Researcher: The target is an SIS domain protein from Actinomyces: MGVHDLDLQASSRSLDAAVFEKVADLLADENRRLHLAAVASGRPVMRYFATLLGYLRGNVVLLDGPDVWAHAAAGIDSDSVVMVSVFDRSPAPVAALIETASEAGASTVMVTNRPGGPLTAEVDHLLAITSQSSPMFRSRVPLMAVLEALLDAICVRVEGADERAGRIEEFFERAGSYVTS

The starting design is a 71-residue minibinder: SSQELEFFMQIHALFKIYRKIMAGEVTDEDYEELEAIGEEVLESDDDSDDGNLIKEVARVVLQAAAEAAAS

Modelled complex:
């Protein structure tokens, strides 16, 4: 069972469902700057999320790798939302990013397969994948399924998301005619 | 890039089909799309982390489709 199964299991733990809705609200608020942090094995997952989210709303920045996070951190303020995915054990740069974001008054979100891990108490919103019932759910796919569900939830919240996606597709069609060589 | 976007749009399509399978709402057109994406993805020689990720997703969705068809 994929995204719907994860949502159903999260709904059997009612707090997780409420957190999901709050995170969708935060990510759909186009007045907030979204900083999506990509580290370790979560890099392609967050790149996937950032790419597709950019079709739904503007003001999304991918922080791809902690070596560039220091410069990006200077731009974090109370209008920011900082979201990180954690598969790996306790990466030190994640702790620094969360602390910096919290001190700046930003909203912080963590999506993780380690709900009892360090730093989970340090974020404003924790989306934990609570099913560990099969080898498939030890992979990156359950995290991607949660992010996919968030994309759907954000899409219905953002006025004009379909129109924005259409404009971006039109640009890629134009750019693709120049890049194929 | 347009190649990166194509991979992520394929992942998105795969998850949409997966949700339909799990909800019992999958159509013959969805199965045809899944088969086409799966063939393209799994025959690809893209060994990058992105390429491996989309193969990982395709295998999960194809397995779910096979299990649903068997029930």

Where do they meet?

Modeller: The binder's first and third helices lie on a mostly helical site. The target offers a largely nonpolar surface, including P44, Y48, L52, V141, M144 and A145, along with basic R47 and R140 and acidic E148 and D152. All structures and outcomes here are computed, not measured in an experiment.

Researcher: Each round is compared with the best design so far, the reference. What does F15I do in the first helix?

Modeller: Binder F15 rests against target V141, M144, A145 and E148. The change is predicted to improve binding greatly and becomes the reference. I15 keeps all those neighbours except V141. The binder shifts, bringing its Y18 onto target V141 and A145, while its R19 reaches A145 and loses a salt bridge to E148. A smaller nonpolar side chain may let the helix settle better.

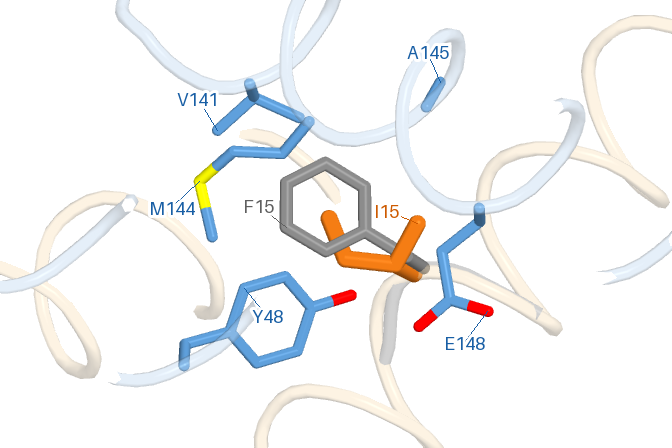
F15I by target V141, M144, A145 and E148, with the old binder overlaid on the new pose, the old side chain gray, the new orange and target residues blue. Only one of the repeated predictions is pictured each time, with dashes for its possible hydrogen bonds; the text counts only contacts that most of the models share.

Researcher: What about F8I/D49E?

Modeller: Binder F8, in the first helix, contacts target R47, Y48 and T51; D49, in the third, only grazes target P44. The pair scores above the reference and is carried forward. In a shifted pose, I8 meets target Y48, T51 and L52, and E49 touches P44 and forms salt bridges with R43 and R47. Binder E4 loses its bridge to R47. Either better fit or longer reach could be responsible; this round cannot separate them.

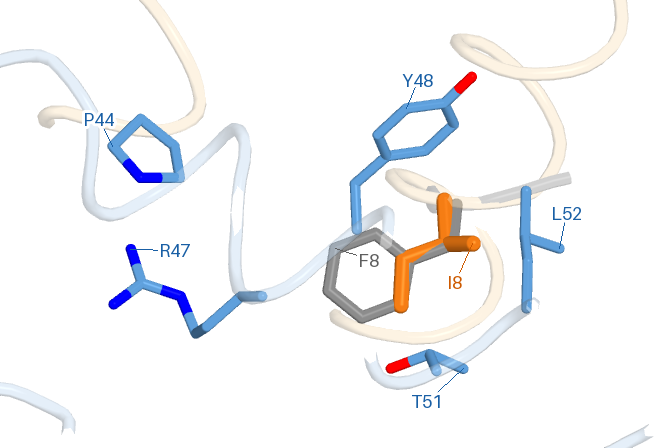
F8I beside target R47, Y48, T51 and L52.

Researcher: And I15E/I37R?

Modeller: Binder I15 sits against target M144, A145 and E148, while I37, in the second helix, has no consistent partner. The modelled interaction gets much weaker, so the reference stays. E15 lies near the like charge of target E148, and R37 only skims the target. The pose moves, and despite some new contacts, binder H12 loses its hydrogen bond to E148 and binder Y18 leaves V141. Repulsion is a plausible cause, though neither change is isolated.

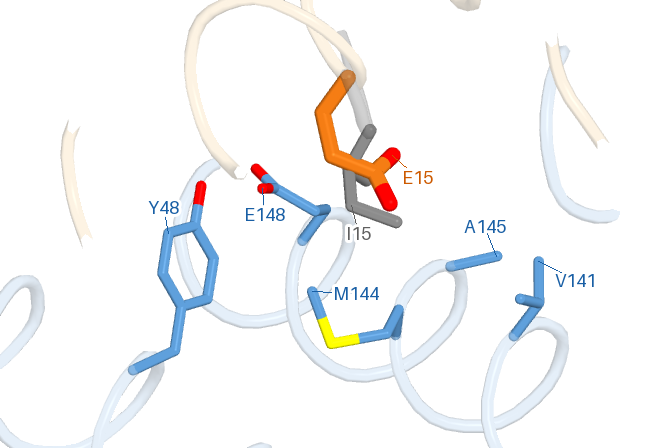
I15E beside target M144, A145 and E148.

Researcher: What happens with E49D alone?

Modeller: Binder E49 touches target P44 and pairs with R43 and R47. Shortening it is predicted to be harmless, though the reference keeps E49. D49 retains only the P44 contact, and binder L5 meets target F172. The bridges apparently add little, which points to F8I as the main source of the earlier pair's gain.

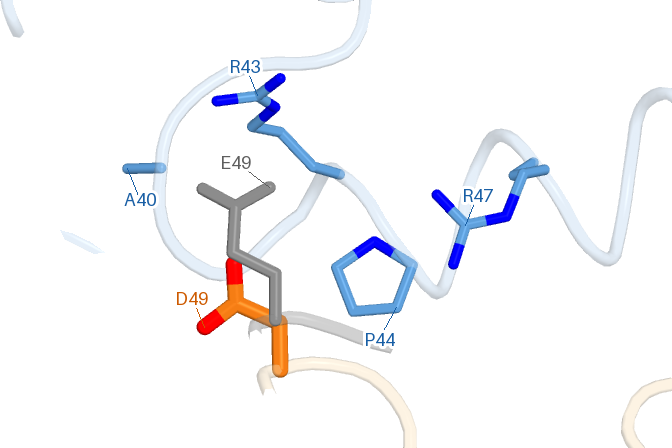
E49D beside target R43, P44 and R47.

Researcher: How about reversing a charge with E67K?

Modeller: Binder E67, late in the third helix, brushes target H4. The variant scores level with the reference and is not kept. K67 finds no lasting contact, so the position is probably too peripheral for its charge to matter.

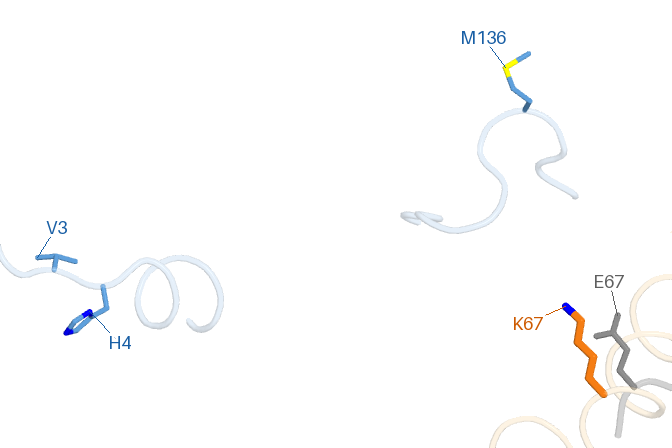
E67K with target V3, H4 and M136.

Researcher: What does R19T do?

Modeller: Binder R19, in the first helix, lies along target A145 and E148 and forms a salt bridge with D152. Predicted binding hardly changes, and R19 stays. T19 scarcely reaches A145, but binder K16 now pairs with E148 and D152, which may compensate.

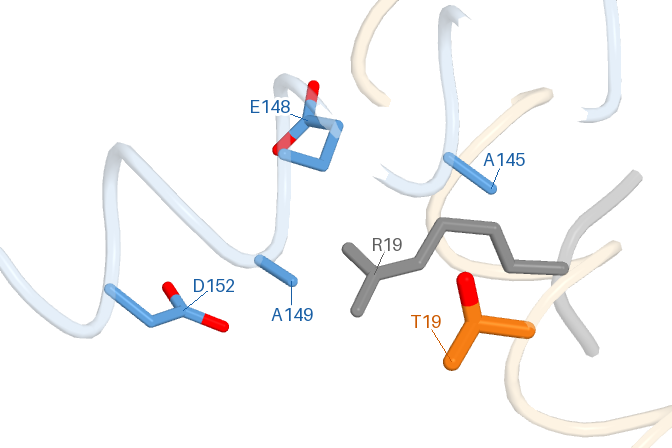
R19T beside target A145, E148, A149 and D152.

Researcher: And D50M, in the third helix?

Modeller: Binder D50 forms a salt bridge with target R47. Replacing it is predicted to be helpful, and M50 joins the reference. Methionine rests on target P44, binder E4 regains its bridge to R47, and binder L5 contacts target F172. The gain may come from adding nonpolar contact while another acid takes over the arginine.

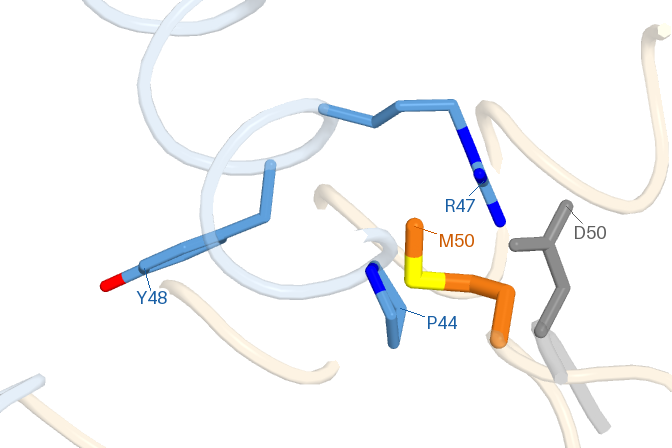
D50M beside target P44, R47 and Y48.

Researcher: What comes of N52W?

Modeller: Binder N52, also in the third helix, makes glancing contact with target R140. The modelled interaction is about as strong as before, so the reference stands. Tryptophan likewise only grazes R140, suggesting that its ring has little to rest against.

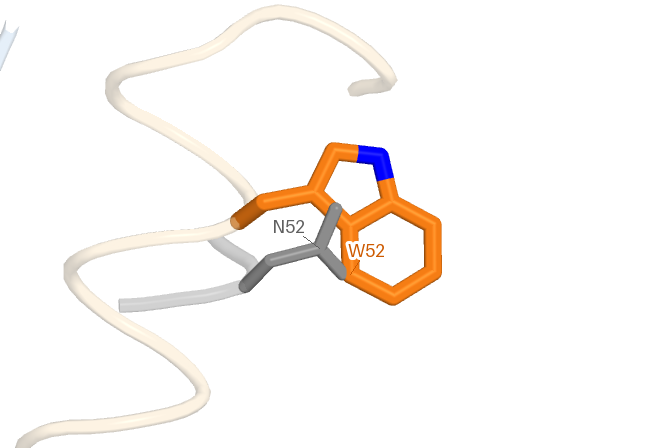
N52W, with no target residue near enough to be drawn.

Researcher: And Q63L, further along that helix?

Modeller: Binder Q63 has no regular contact with the target. The change is predicted to be harmless, but is not adopted. L63 just reaches target M136, probably burying too little surface to count.

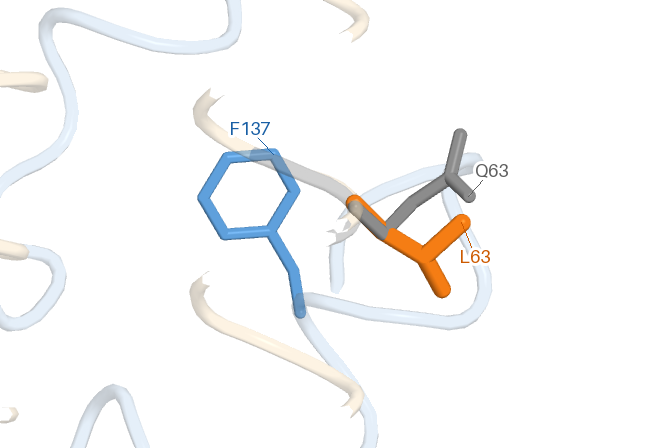
Q63L with target F137.

Researcher: How does I15K fare?

Modeller: Binder I15 contacts target M144, A145 and E148. Lysine scores far below the reference and is dropped. It does form a salt bridge with E148, but the binder shifts: its H12 loses target L52 and the hydrogen bond to E148, and its E4 loses target R47. Together with the variant containing I15E, this suggests the spot favors a compact nonpolar group over either charge.

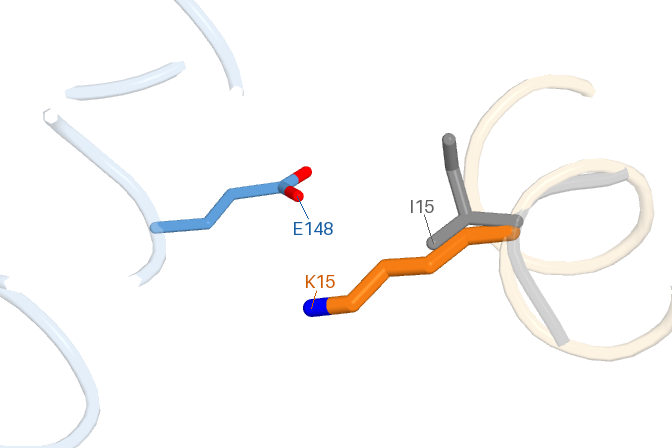
I15K beside target E148, with the old binder overlaid on the new pose.

Researcher: What about V57Y?

Modeller: Binder V57, in the third helix, nestles against target V141 and M144. The change is predicted to impair binding severely, so valine stays. The variant cannot be placed reliably on the target, leaving no new contacts to describe. Tyrosine is probably too bulky for the space.

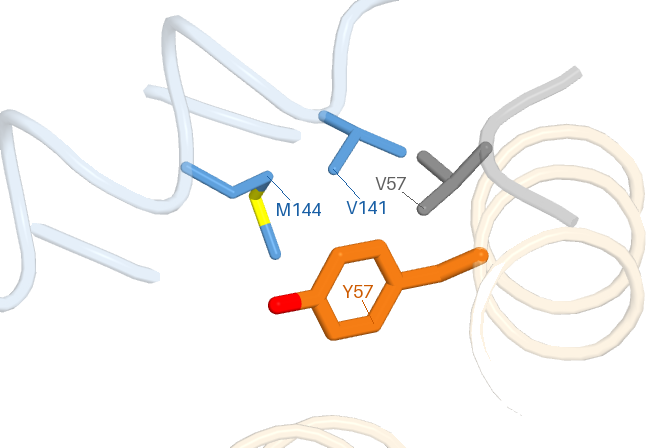
V57Y with target V141 and M144.

Researcher: What does L5R/M22L do in the first helix?

Modeller: Binder L5 leans on target F172, and binder M22 lightly touches target L8. The pair scores about the same as the reference and is set aside. R5 keeps F172 and adds a hydrogen bond to target Y55 and a salt bridge to E169; L22 has no steady partner. The added polar contacts bring no evident gain, perhaps because they replace similar ones with water.

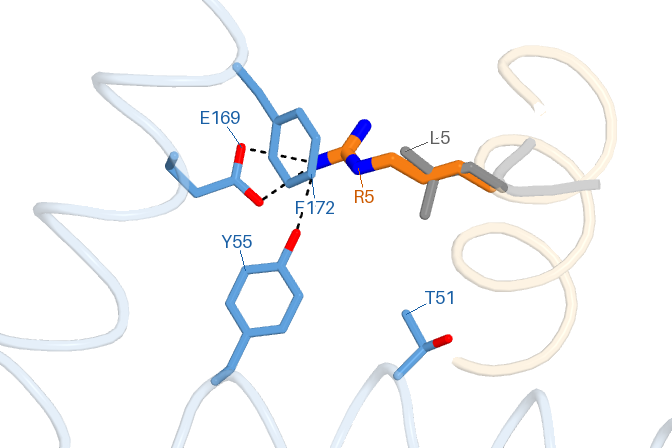
L5R beside target Y55, E169 and F172.

Researcher: And L5H on its own?

Modeller: Binder L5 again starts against target F172. The modelled interaction is essentially unchanged, and leucine remains. Histidine touches the same ring, so this contact seems to accept varied side chains.

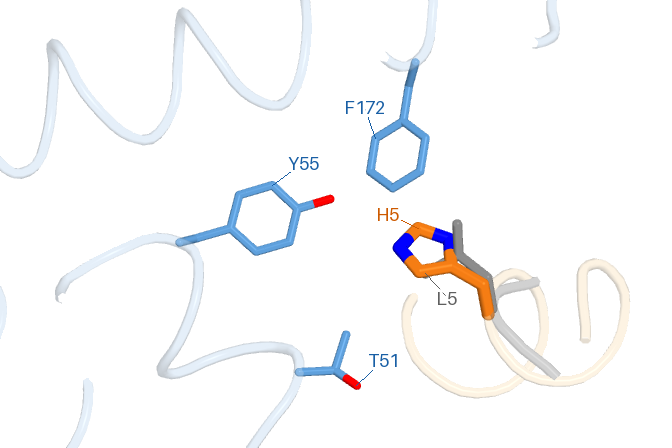
L5H beside target T51, Y55 and F172.

Researcher: What does E49D do now that the binder carries M50?

Modeller: Binder E49 still bridges to target R43 and R47 and touches P44. The change is again predicted to be harmless, and the reference is unaltered. D49 keeps P44 and the R47 bridge, while binder M50 also reaches R47. The R43 bridge appears dispensable.

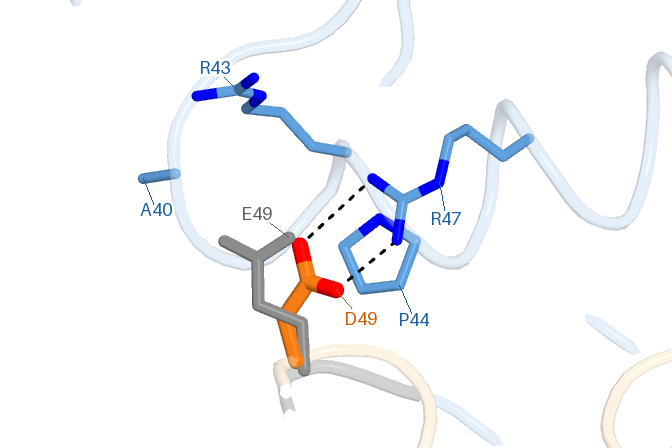
E49D with target A40, R43, P44 and R47.

Researcher: And M50V?

Modeller: Binder M50 lies on target P44. Valine scores on a par with it and is not carried forward. V50 covers the same proline, suggesting that nonpolar character matters more here than length.

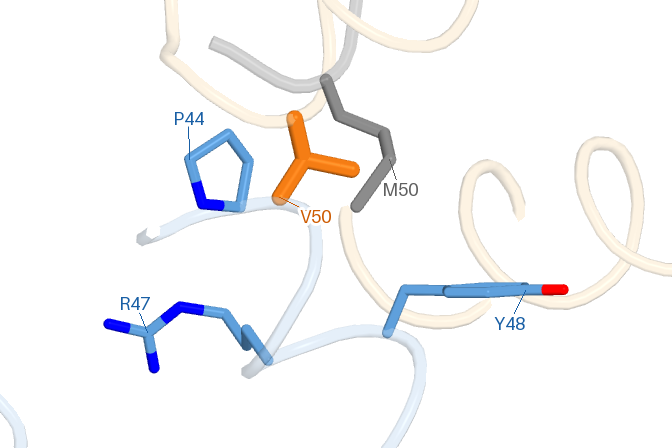
M50V beside target P44, R47 and Y48.

Researcher: Which design ranks highest overall?

Modeller: The one carrying F8I/F15I/D49E/D50M, which scores far above the start and has a confidently predicted interface: SSQELEFIMQIHALIKIYRKIMAGEVTDEDYEELEAIGEEVLESDDDSEMGNLIKEVARVVLQAAAEAAAS

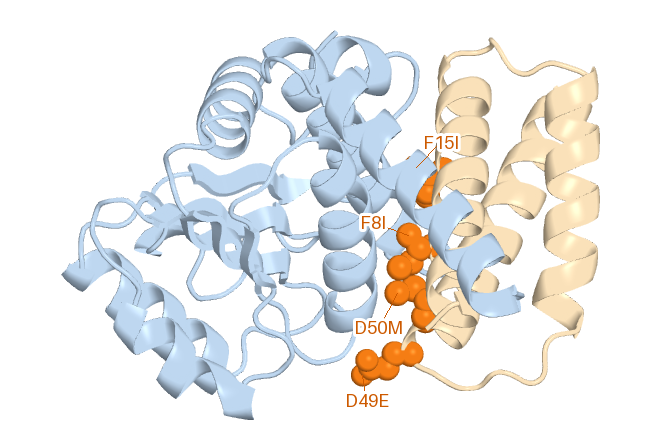
The final complex, with the target pale blue, the binder pale orange and side chains that differ from the start as orange spheres.

Researcher: So what does this target want from a binder?

Modeller: The predictions favor nonpolar side chains of modest size at the core: binder I15 against target M144 and A145, binder V57 against V141 and M144, and probably binder I8 against Y48, T51 and L52. Binder position 50 suits methionine or valine on target P44. Binder I11, Y18, L53 and V60 extend this surface, though their roles rest on contacts alone.

Around the core, binder H12 hydrogen-bonds to target E148, and binder E4, E49 and E56 face target arginines. Binder positions 5, 19 and 49 tolerate the alternatives tried, while changes at peripheral 52, 63 and 67 bring no gain. The predictions argue against charge or an aromatic ring at binder position 15, against bulk at 57, and against giving up nonpolar fit for an extra salt bridge.